# Mutational analysis of a nanobody designed against a DUF4440 protein

Target, a DUF4440 domain-containing protein from *Microbacterium*: MIDTITDVADRIRDAEIALLTSSVRQDARRLRELLHPDFTEIGRSGRMWTRADLLVDLVEEPTRATPDTDEWTFQPLGADAVLVTFRVIAGSRISRHSSIWDTTGDEPTLRFHQGTDLSDGTRP

Starting nanobody (the binder, numbered sequentially): EVQLVESGGGLVQPGRSLTLSCAASGFTFSNKDMGWYRQAPGKQRELVAAIYGSSTNYADSVKGRFTISRDNAKNSIYLQMNSLRPEDTALYYCAAHFSLASPEYWGQGTQVTVSS

Predicted starting complex, target first:
């Protein structure tokens, strides 16, 4: 069997959307399956978050609708990782995100994430 | 559900002080990454101050004049604004930051107007 970049990209896109979905975000078992043990994130305030931090933080998050996404890109970084970028649209709020996914195992795991708000000053 | 209620804004003369308060509910508050943002008409929203545990971060334009603090017993953060300038005029928002592509949660804001 040969995984194409399209097949890997589809699995990664599904996993990213799952991580945006409240039922997954509130489920510690699912988070451990999707997040690499060494996962880190740079938060919006500049805080560094670990997987352990997320597992505590996200399971307490109130339920909300899954936001829309678009402008997906997928760039292999050698055989073992994929750089992903996409937009998240939550009402009038838009942000752009970058992620690095580890593809060495049977299922991809999120290794790194950072998001940036697209505030443009034309909105209150 | 997450609720953030800002208060303490108003009209003040340059050089005066104000304290903003933000009461939070609907999430585990202790040590949550929290911040104050502001937006003046026609400008982009900007982070003013953030607090995470005992760590703080400030925009360069407010360093030495503004202080963020936290009271976990009252589920509140505060912004002490000293030596106010007309350039500080803005709608000020309290925000709670959740990780991993979460939308920011923030309140309706409280207006600060610094004018002679």
């Amino acid at each position: 069997m040969i995984d194409t970049i399209t097949d890997v990209a589809d699995r990664i896109r599904d996993a990213e959307i799952a991580l945006l979905t409240s039922s997954v975000r509130q489920d510690a078992r699912r988070l451990r399956e999707l997040l690499h043990p060494d996962f880190t994130e740079i938060g919006r305030s500049g805080r560094m978050w670990t997987r352990a931090d997320l597992l505590v933080d996200l399971v307490e998050e109130p339920t909300r609708a899954t936001p829309d996404t678009d402008e997906w890109t997928f760039q292999p970084l050698g055989a073992d990782a994929v750089l992903v970028t996409f937009r998240v649209i939550a009402g009038s709020r838009i942000s752009r995100h970058s992620s690095i996914w580890d593809t060495t195992g049977d299922e991809p795991t999120l290794r790194f994430h950072q998001g940036t708000d697209l505030s443009d000053g034309t909105r209150p | 559900e997450v609720q953030l209620v800002e208060s303490g804004g108003g009209l003040v003369q340059p050089g005066r002080s104000l304290t903003l308060s933000c009461a939070a509910s609907g999430f585990t508050f202790s040590n949550k990454d929290m911040g104050w943002y502001r937006q003046a008409p026609g400008k982009q929203r900007e982070l003013v101050a953030a607090i995470y545990g005992s760590s703080t971060n400030y925009a360069d334009s407010v360093k030495g004049r503004f202080t963020i603090s936290r009271d976990n017993a009252k589920n509140s953060i505060y912004l002490q604004m000293n030596s106010l300038r007309p350039e500080d005029t803005a709608l000020y928002y309290c925000a709670a930051h959740f990780s991993l592509a979460s939308p920011e949660y923030w309140g309706q804001g409280t207006q600060v107007t610094v004018s002679s």

All structures and binding changes described here were predicted by computation rather than observed experimentally.

## Design 1: Y52F and L100D

The predicted interface after Y52F and L100D was far less stable than that of the starting nanobody, which remained the baseline. Binder Y52 (CDR2) had hydrogen-bonded to target R47, and binder L100 (CDR3) had rested against target L19, L54, L58 and H113. The variant could not be placed reliably. Burying a carboxylate among leucines was a likely cause, although the mutations were not separated.

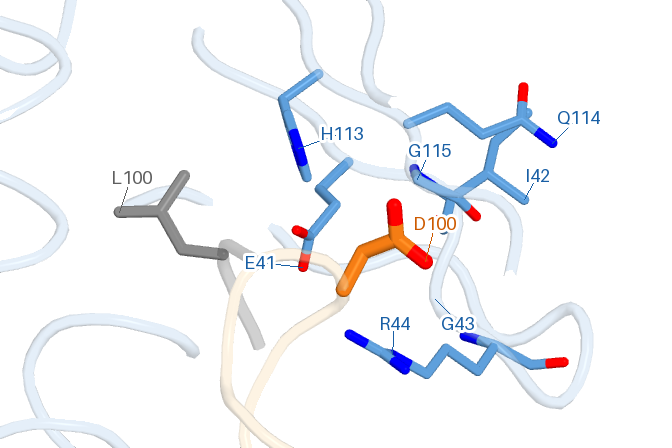
L100D overlaid on the baseline pose, with the old side chain in gray, the new in orange and target residues, including E41, R44 and H113, in blue. Only one of the repeated predictions is pictured each time, with dashes for its possible hydrogen bonds; only those that persist from model to model count as bonds in the text.

## Design 2: K32Y

When K32Y was modeled, the complex was destabilized, and the mutation was dropped. The CDR1 lysine had formed a salt bridge with target D57, whereas tyrosine hydrogen-bonded to that residue's backbone. A new hydrogen bond from binder N31 to target E60 apparently did not compensate for the lost charge pair.

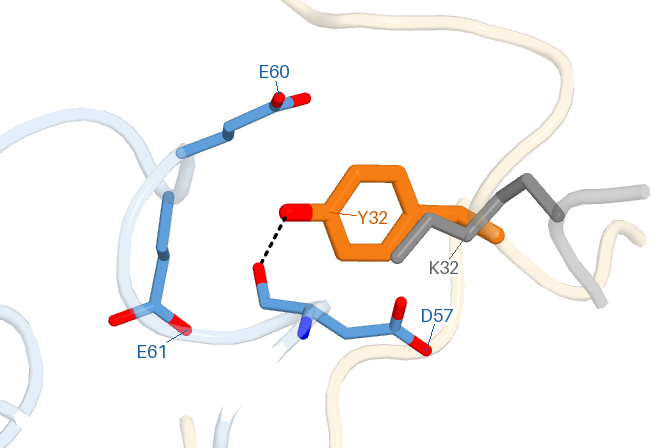
K32Y beside target D57, E60 and E61.

## Design 3: Y52L and E104D

With Y52L and E104D, predicted affinity was maintained, and the baseline stood. Leucine touched target S45 instead of R47. In CDR3, aspartate lost the salt bridge to target R93 but kept the backbone hydrogen bond, and it remained near the like-charged target D117. A new backbone hydrogen bond from binder A101 to target R44 may have offset the losses.

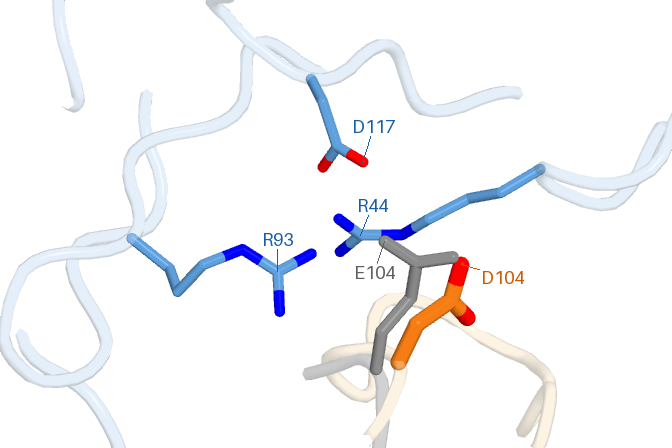
E104D with target R44, R93 and D117.

## Design 4: S102D

Per the model, S102D probably did not alter affinity, and it was not retained. This CDR3 position exchanged hydrogen bonds to target R44 and E61 for a salt bridge with target R64, while binder R45 came near the like-charged target R123. Gains and losses appeared to cancel.

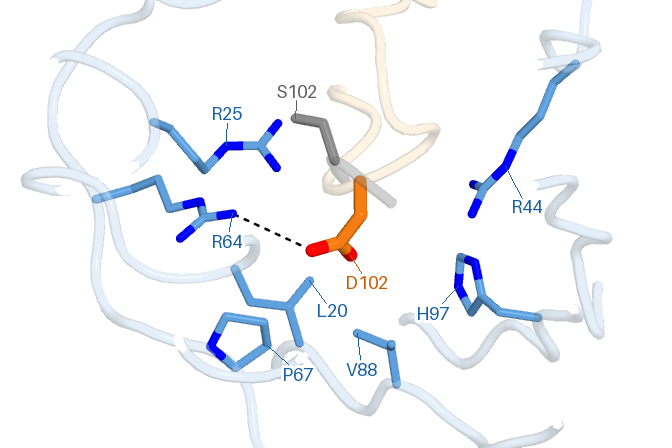
S102D amid target residues including R25, R44 and R64.

## Design 5: N31K

The modeled interface after N31K was plausibly as stable as before, leaving the baseline unchanged. The CDR1 asparagine had only grazed target R47, and lysine found no lasting partner, consistent with a peripheral position.

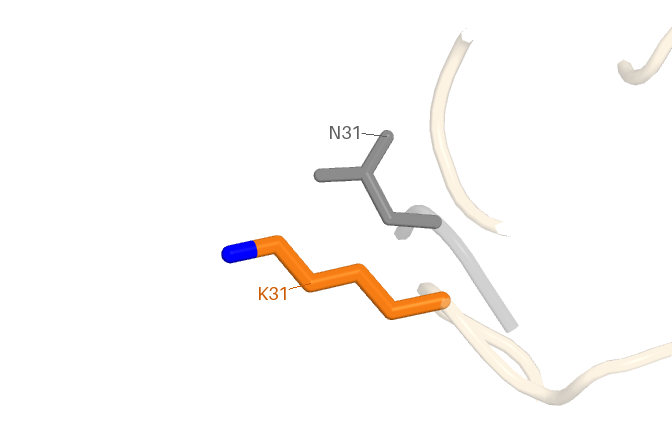
N31K, with no target residue near enough to be drawn.

## Design 6: S102L

When S102L was modeled, the stability of the complex was essentially unaffected, and serine was kept. Leucine replaced the serine's hydrogen bonds with packing against target L20, R25, R64 and P67, but binder L100 lost contact with target L58. The added nonpolar contact thus brought no net benefit.

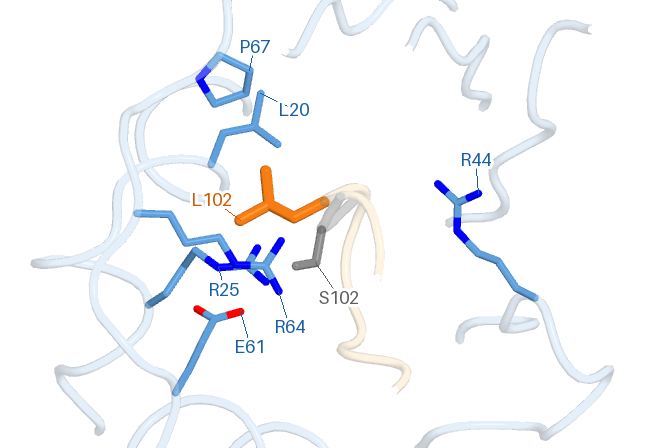
S102L among target residues including L20, R25, R64 and P67.

## Design 7: S102Q

Predicted affinity was maintained with S102Q, which was not adopted. Glutamine only brushed nearby target residues, including R44, E61 and R64, suggesting that the serine's hydrogen bonds had contributed little.

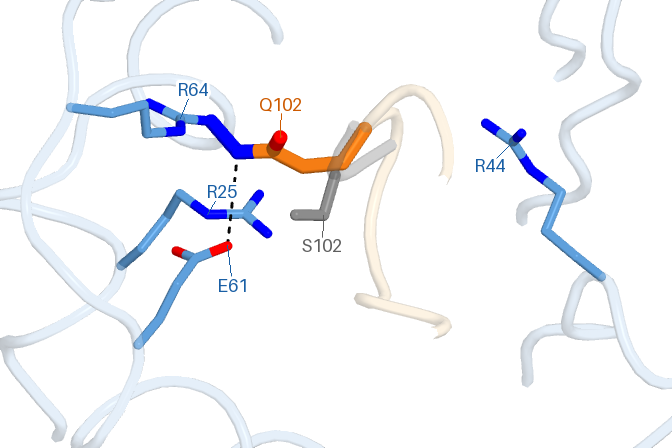
S102Q with target R25, R44, E61 and R64.

## Design 8: D33E

Per the model, D33E probably boosted affinity by a large margin, and this design became the baseline. In CDR1, aspartate had hydrogen-bonded to target S45 and merely rested against target R47. Glutamate kept the hydrogen bond, formed a salt bridge with R47 and reached target W49, presumably owing to its extra methylene. Binder Y52 also gained contact with W49, while binder S99 lost both that contact and its hydrogen bond to target D57.

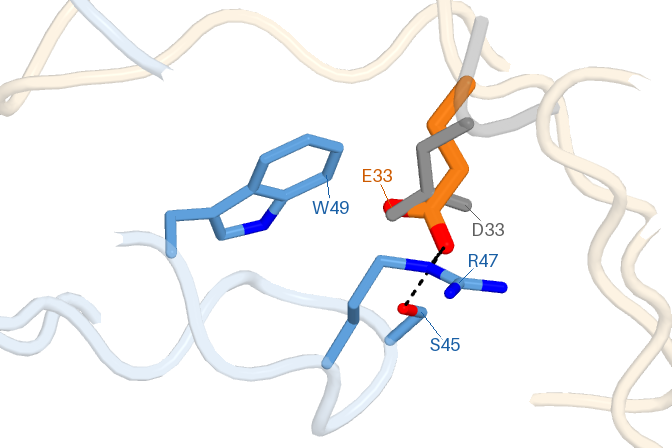
D33E facing target S45, R47 and W49.

## Design 9: S99P and E104D

After S99P and E104D, the computed interface was plausibly as stable as the D33E baseline, and neither was kept. In CDR3, proline preserved the serine's backbone hydrogen bond to target R25 and extended its packing from target L54 to D57 and L58. Aspartate retained the salt bridge to target R44 that binder E104 made in this baseline and escaped the like charge of target D117. The contacts did not explain the absence of a gain.

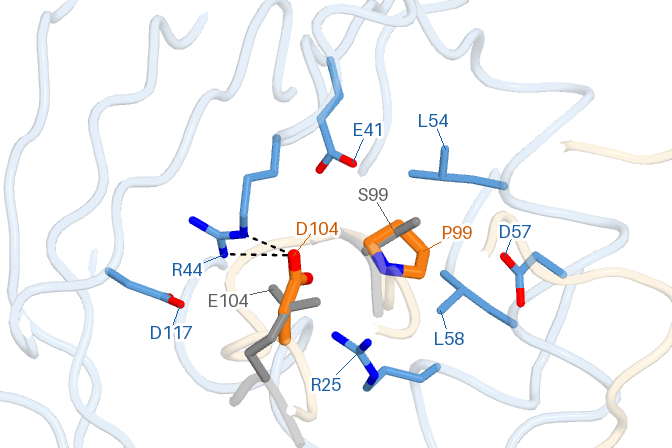
S99P and E104D with target residues including R25, R44, L54 and D117.

## Design 10: S102G

When S102G was modeled, the complex was about as stable as the baseline, which was retained. Glycine gave up hydrogen bonds to target R44 and R64, while the backbone of binder A101 gained one to R64. The loop appeared able to redistribute its contacts.

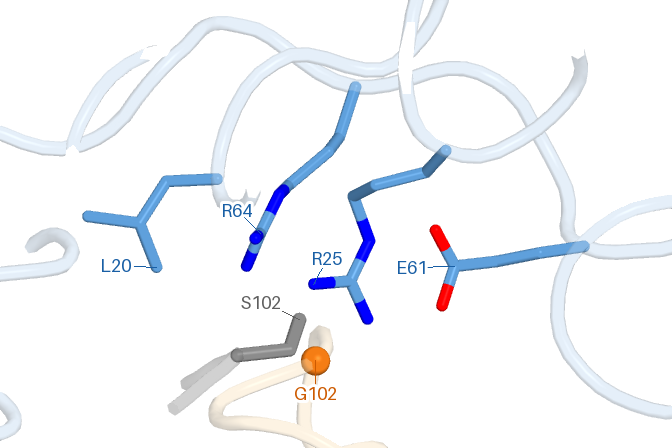
S102G near target L20, R25, E61 and R64.

## Design 11: Y52I and L100D

With Y52I and L100D, predicted affinity worsened sharply, and both were discarded. Binder Y52 had lain against target R47 and W49, and binder L100 against target L35, F39, L54 and L58. No dependable binding geometry emerged for the variant. The parallel with design 1 implicated the charge in a hydrophobic pocket, but position 52 had changed both times.

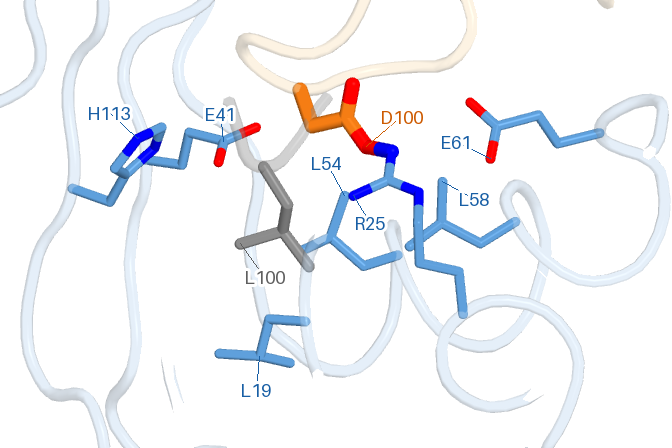
L100D with target residues including L19, E41, L54 and L58.

## Design 12: S55E

Per the model, S55E probably left affinity unchanged, and it was not carried forward. The CDR2 serine's hydrogen bond to target R47 became a salt bridge, but binder E33 lost its own bridge to that arginine. The carboxylates seemingly competed for the same partner.

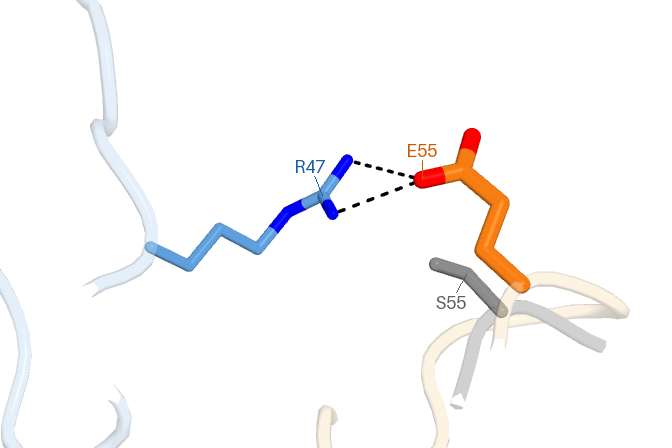
S55E next to target R47.

## Design 13: Y52S

The predicted interface after Y52S was far less stable, so tyrosine stayed. Its ring had packed against target R47 and W49, whereas serine made no persistent contact, and binder S55 also lost its hydrogen bond to R47. Since leucine had been tolerated in design 3, albeit in another background, lost bulk seemed a likelier cause than lost aromaticity.

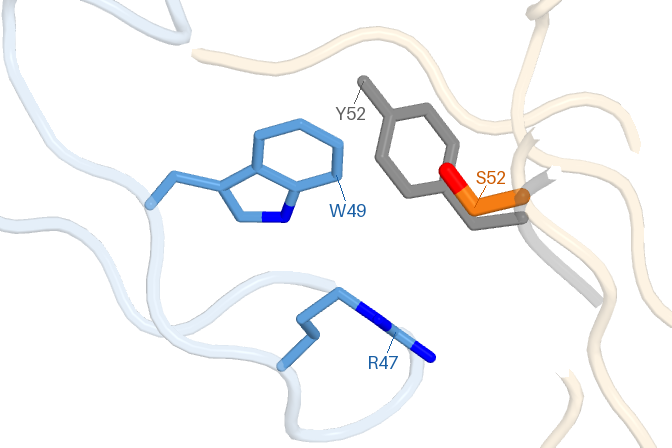
Y52S with target R47 and W49.

## Design 14: S99L

When S99L was modeled, the complex was stabilized, and the mutation joined D33E in the baseline. Leucine kept the backbone hydrogen bond to target R25 and the contact with target L54, and added packing against target W49 and D57. Binder L100 also regained target L19 and H113. The larger side chain probably covered this partly nonpolar surface more fully.

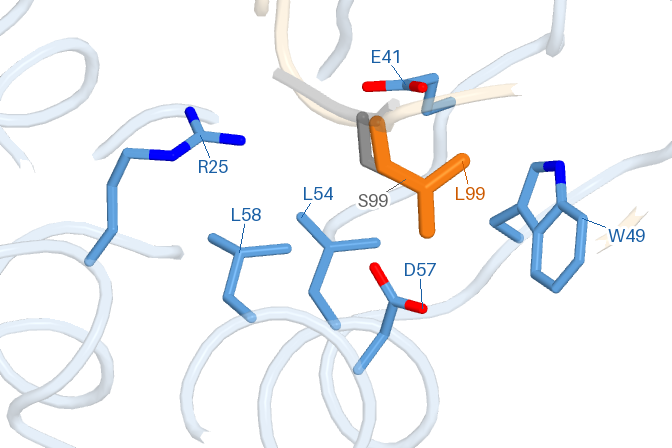
S99L against target residues including W49, L54 and D57.

## Design 15: L99R and E104N

With L99R and E104N, predicted affinity improved, and both entered the baseline alongside D33E. Arginine preserved the leucine's packing, reached target L58 and formed a salt bridge with target D57, which binder K32 relinquished. Asparagine replaced the salt bridge to target R44 with a hydrogen bond and removed a negative charge near target D117. Either mutation, or both, could have produced the gain.

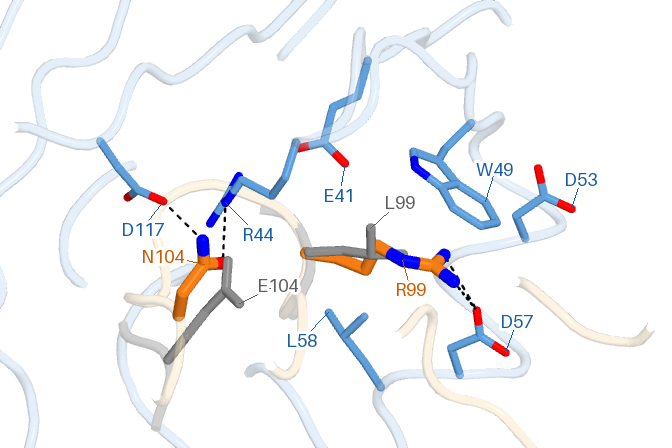
L99R and E104N with target residues including R44, W49, D57 and D117.

## Design 16: E33H and S55Q

Per the model, E33H with S55Q probably lowered affinity greatly, and the pair was rejected. Histidine still touched target W49 but lost the hydrogen bond to target S45 and the salt bridge with target R47. Glutamine hydrogen-bonded to R47 as serine had, making position 33 the likelier, though unproven, source of the loss.

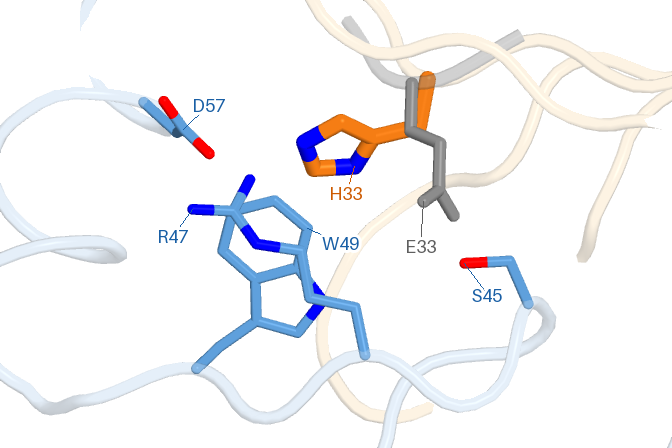
E33H beside target S45, R47, W49 and D57.

## Design 17: N31D and L100F

The modeled interface after N31D and L100F was plausibly less stable, and the baseline was kept. Where asparagine had made only glancing contact, aspartate placed a negative charge near target E60. Phenylalanine still touched target L19 but met target L110 and H113 instead of F39 and L54, and binder R99 lost contact with target L58. Repulsion, a poorer pocket fit or both may have been responsible.

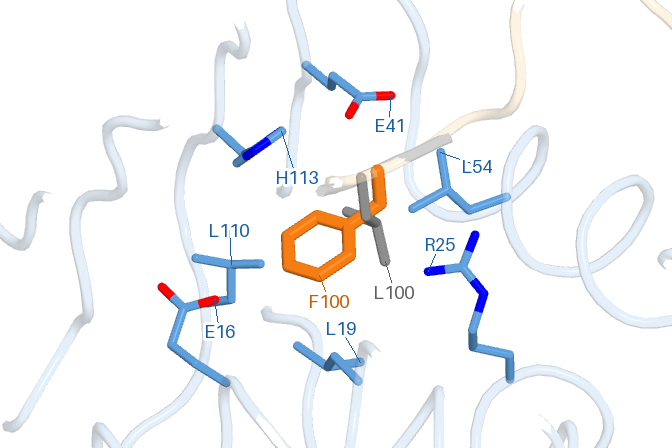
L100F among target residues including L19, L54, L110 and H113.

## Best design and target preferences

The best design carried D33E, S99R and E104N and was predicted to bind far better than the starting nanobody, with a confidently modeled interface.

Final sequence: EVQLVESGGGLVQPGRSLTLSCAASGFTFSNKEMGWYRQAPGKQRELVAAIYGSSTNYADSVKGRFTISRDNAKNSIYLQMNSLRPEDTALYYCAAHFRLASPNYWGQGTQVTVSS

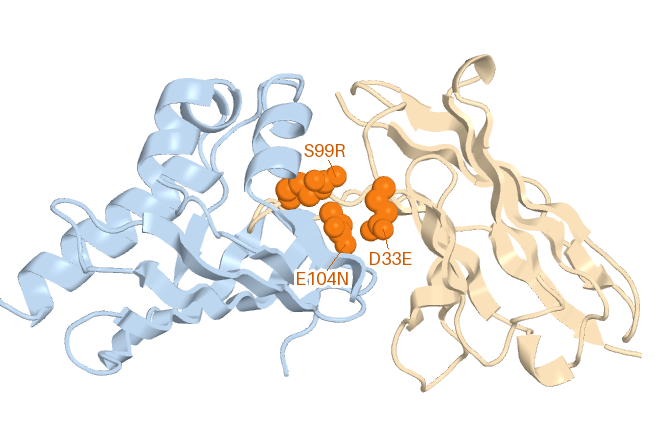
The final complex, with the target in pale blue, the binder in pale orange and the side chains introduced by D33E, S99R and E104N as orange spheres.

At the target patch formed by S45, R47 and W49, the predictions favored glutamate at binder position 33, long enough to pair with the arginine, and a bulky side chain such as tyrosine at 52. Along target W49, L54 and D57, they favored a long side chain at binder position 99: leucine helped alone, and arginine did better when accompanied by a neutral asparagine at 104. Leucine remained the preferred residue at binder position 100, in the hydrophobic pocket lined by target L19, F39 and L54. Binder position 102 tolerated varied chemistry without benefit.

The predictions disfavored serine at binder position 52 and tyrosine at 32, the latter tested while lysine there still paired with target D57. Designs with aspartate or phenylalanine at binder position 100, histidine at 33 or aspartate at 31 also fared worse, although each carried another mutation. Added salt bridges offered no computed advantage when they merely replaced existing interactions, as at binder positions 55 and 102.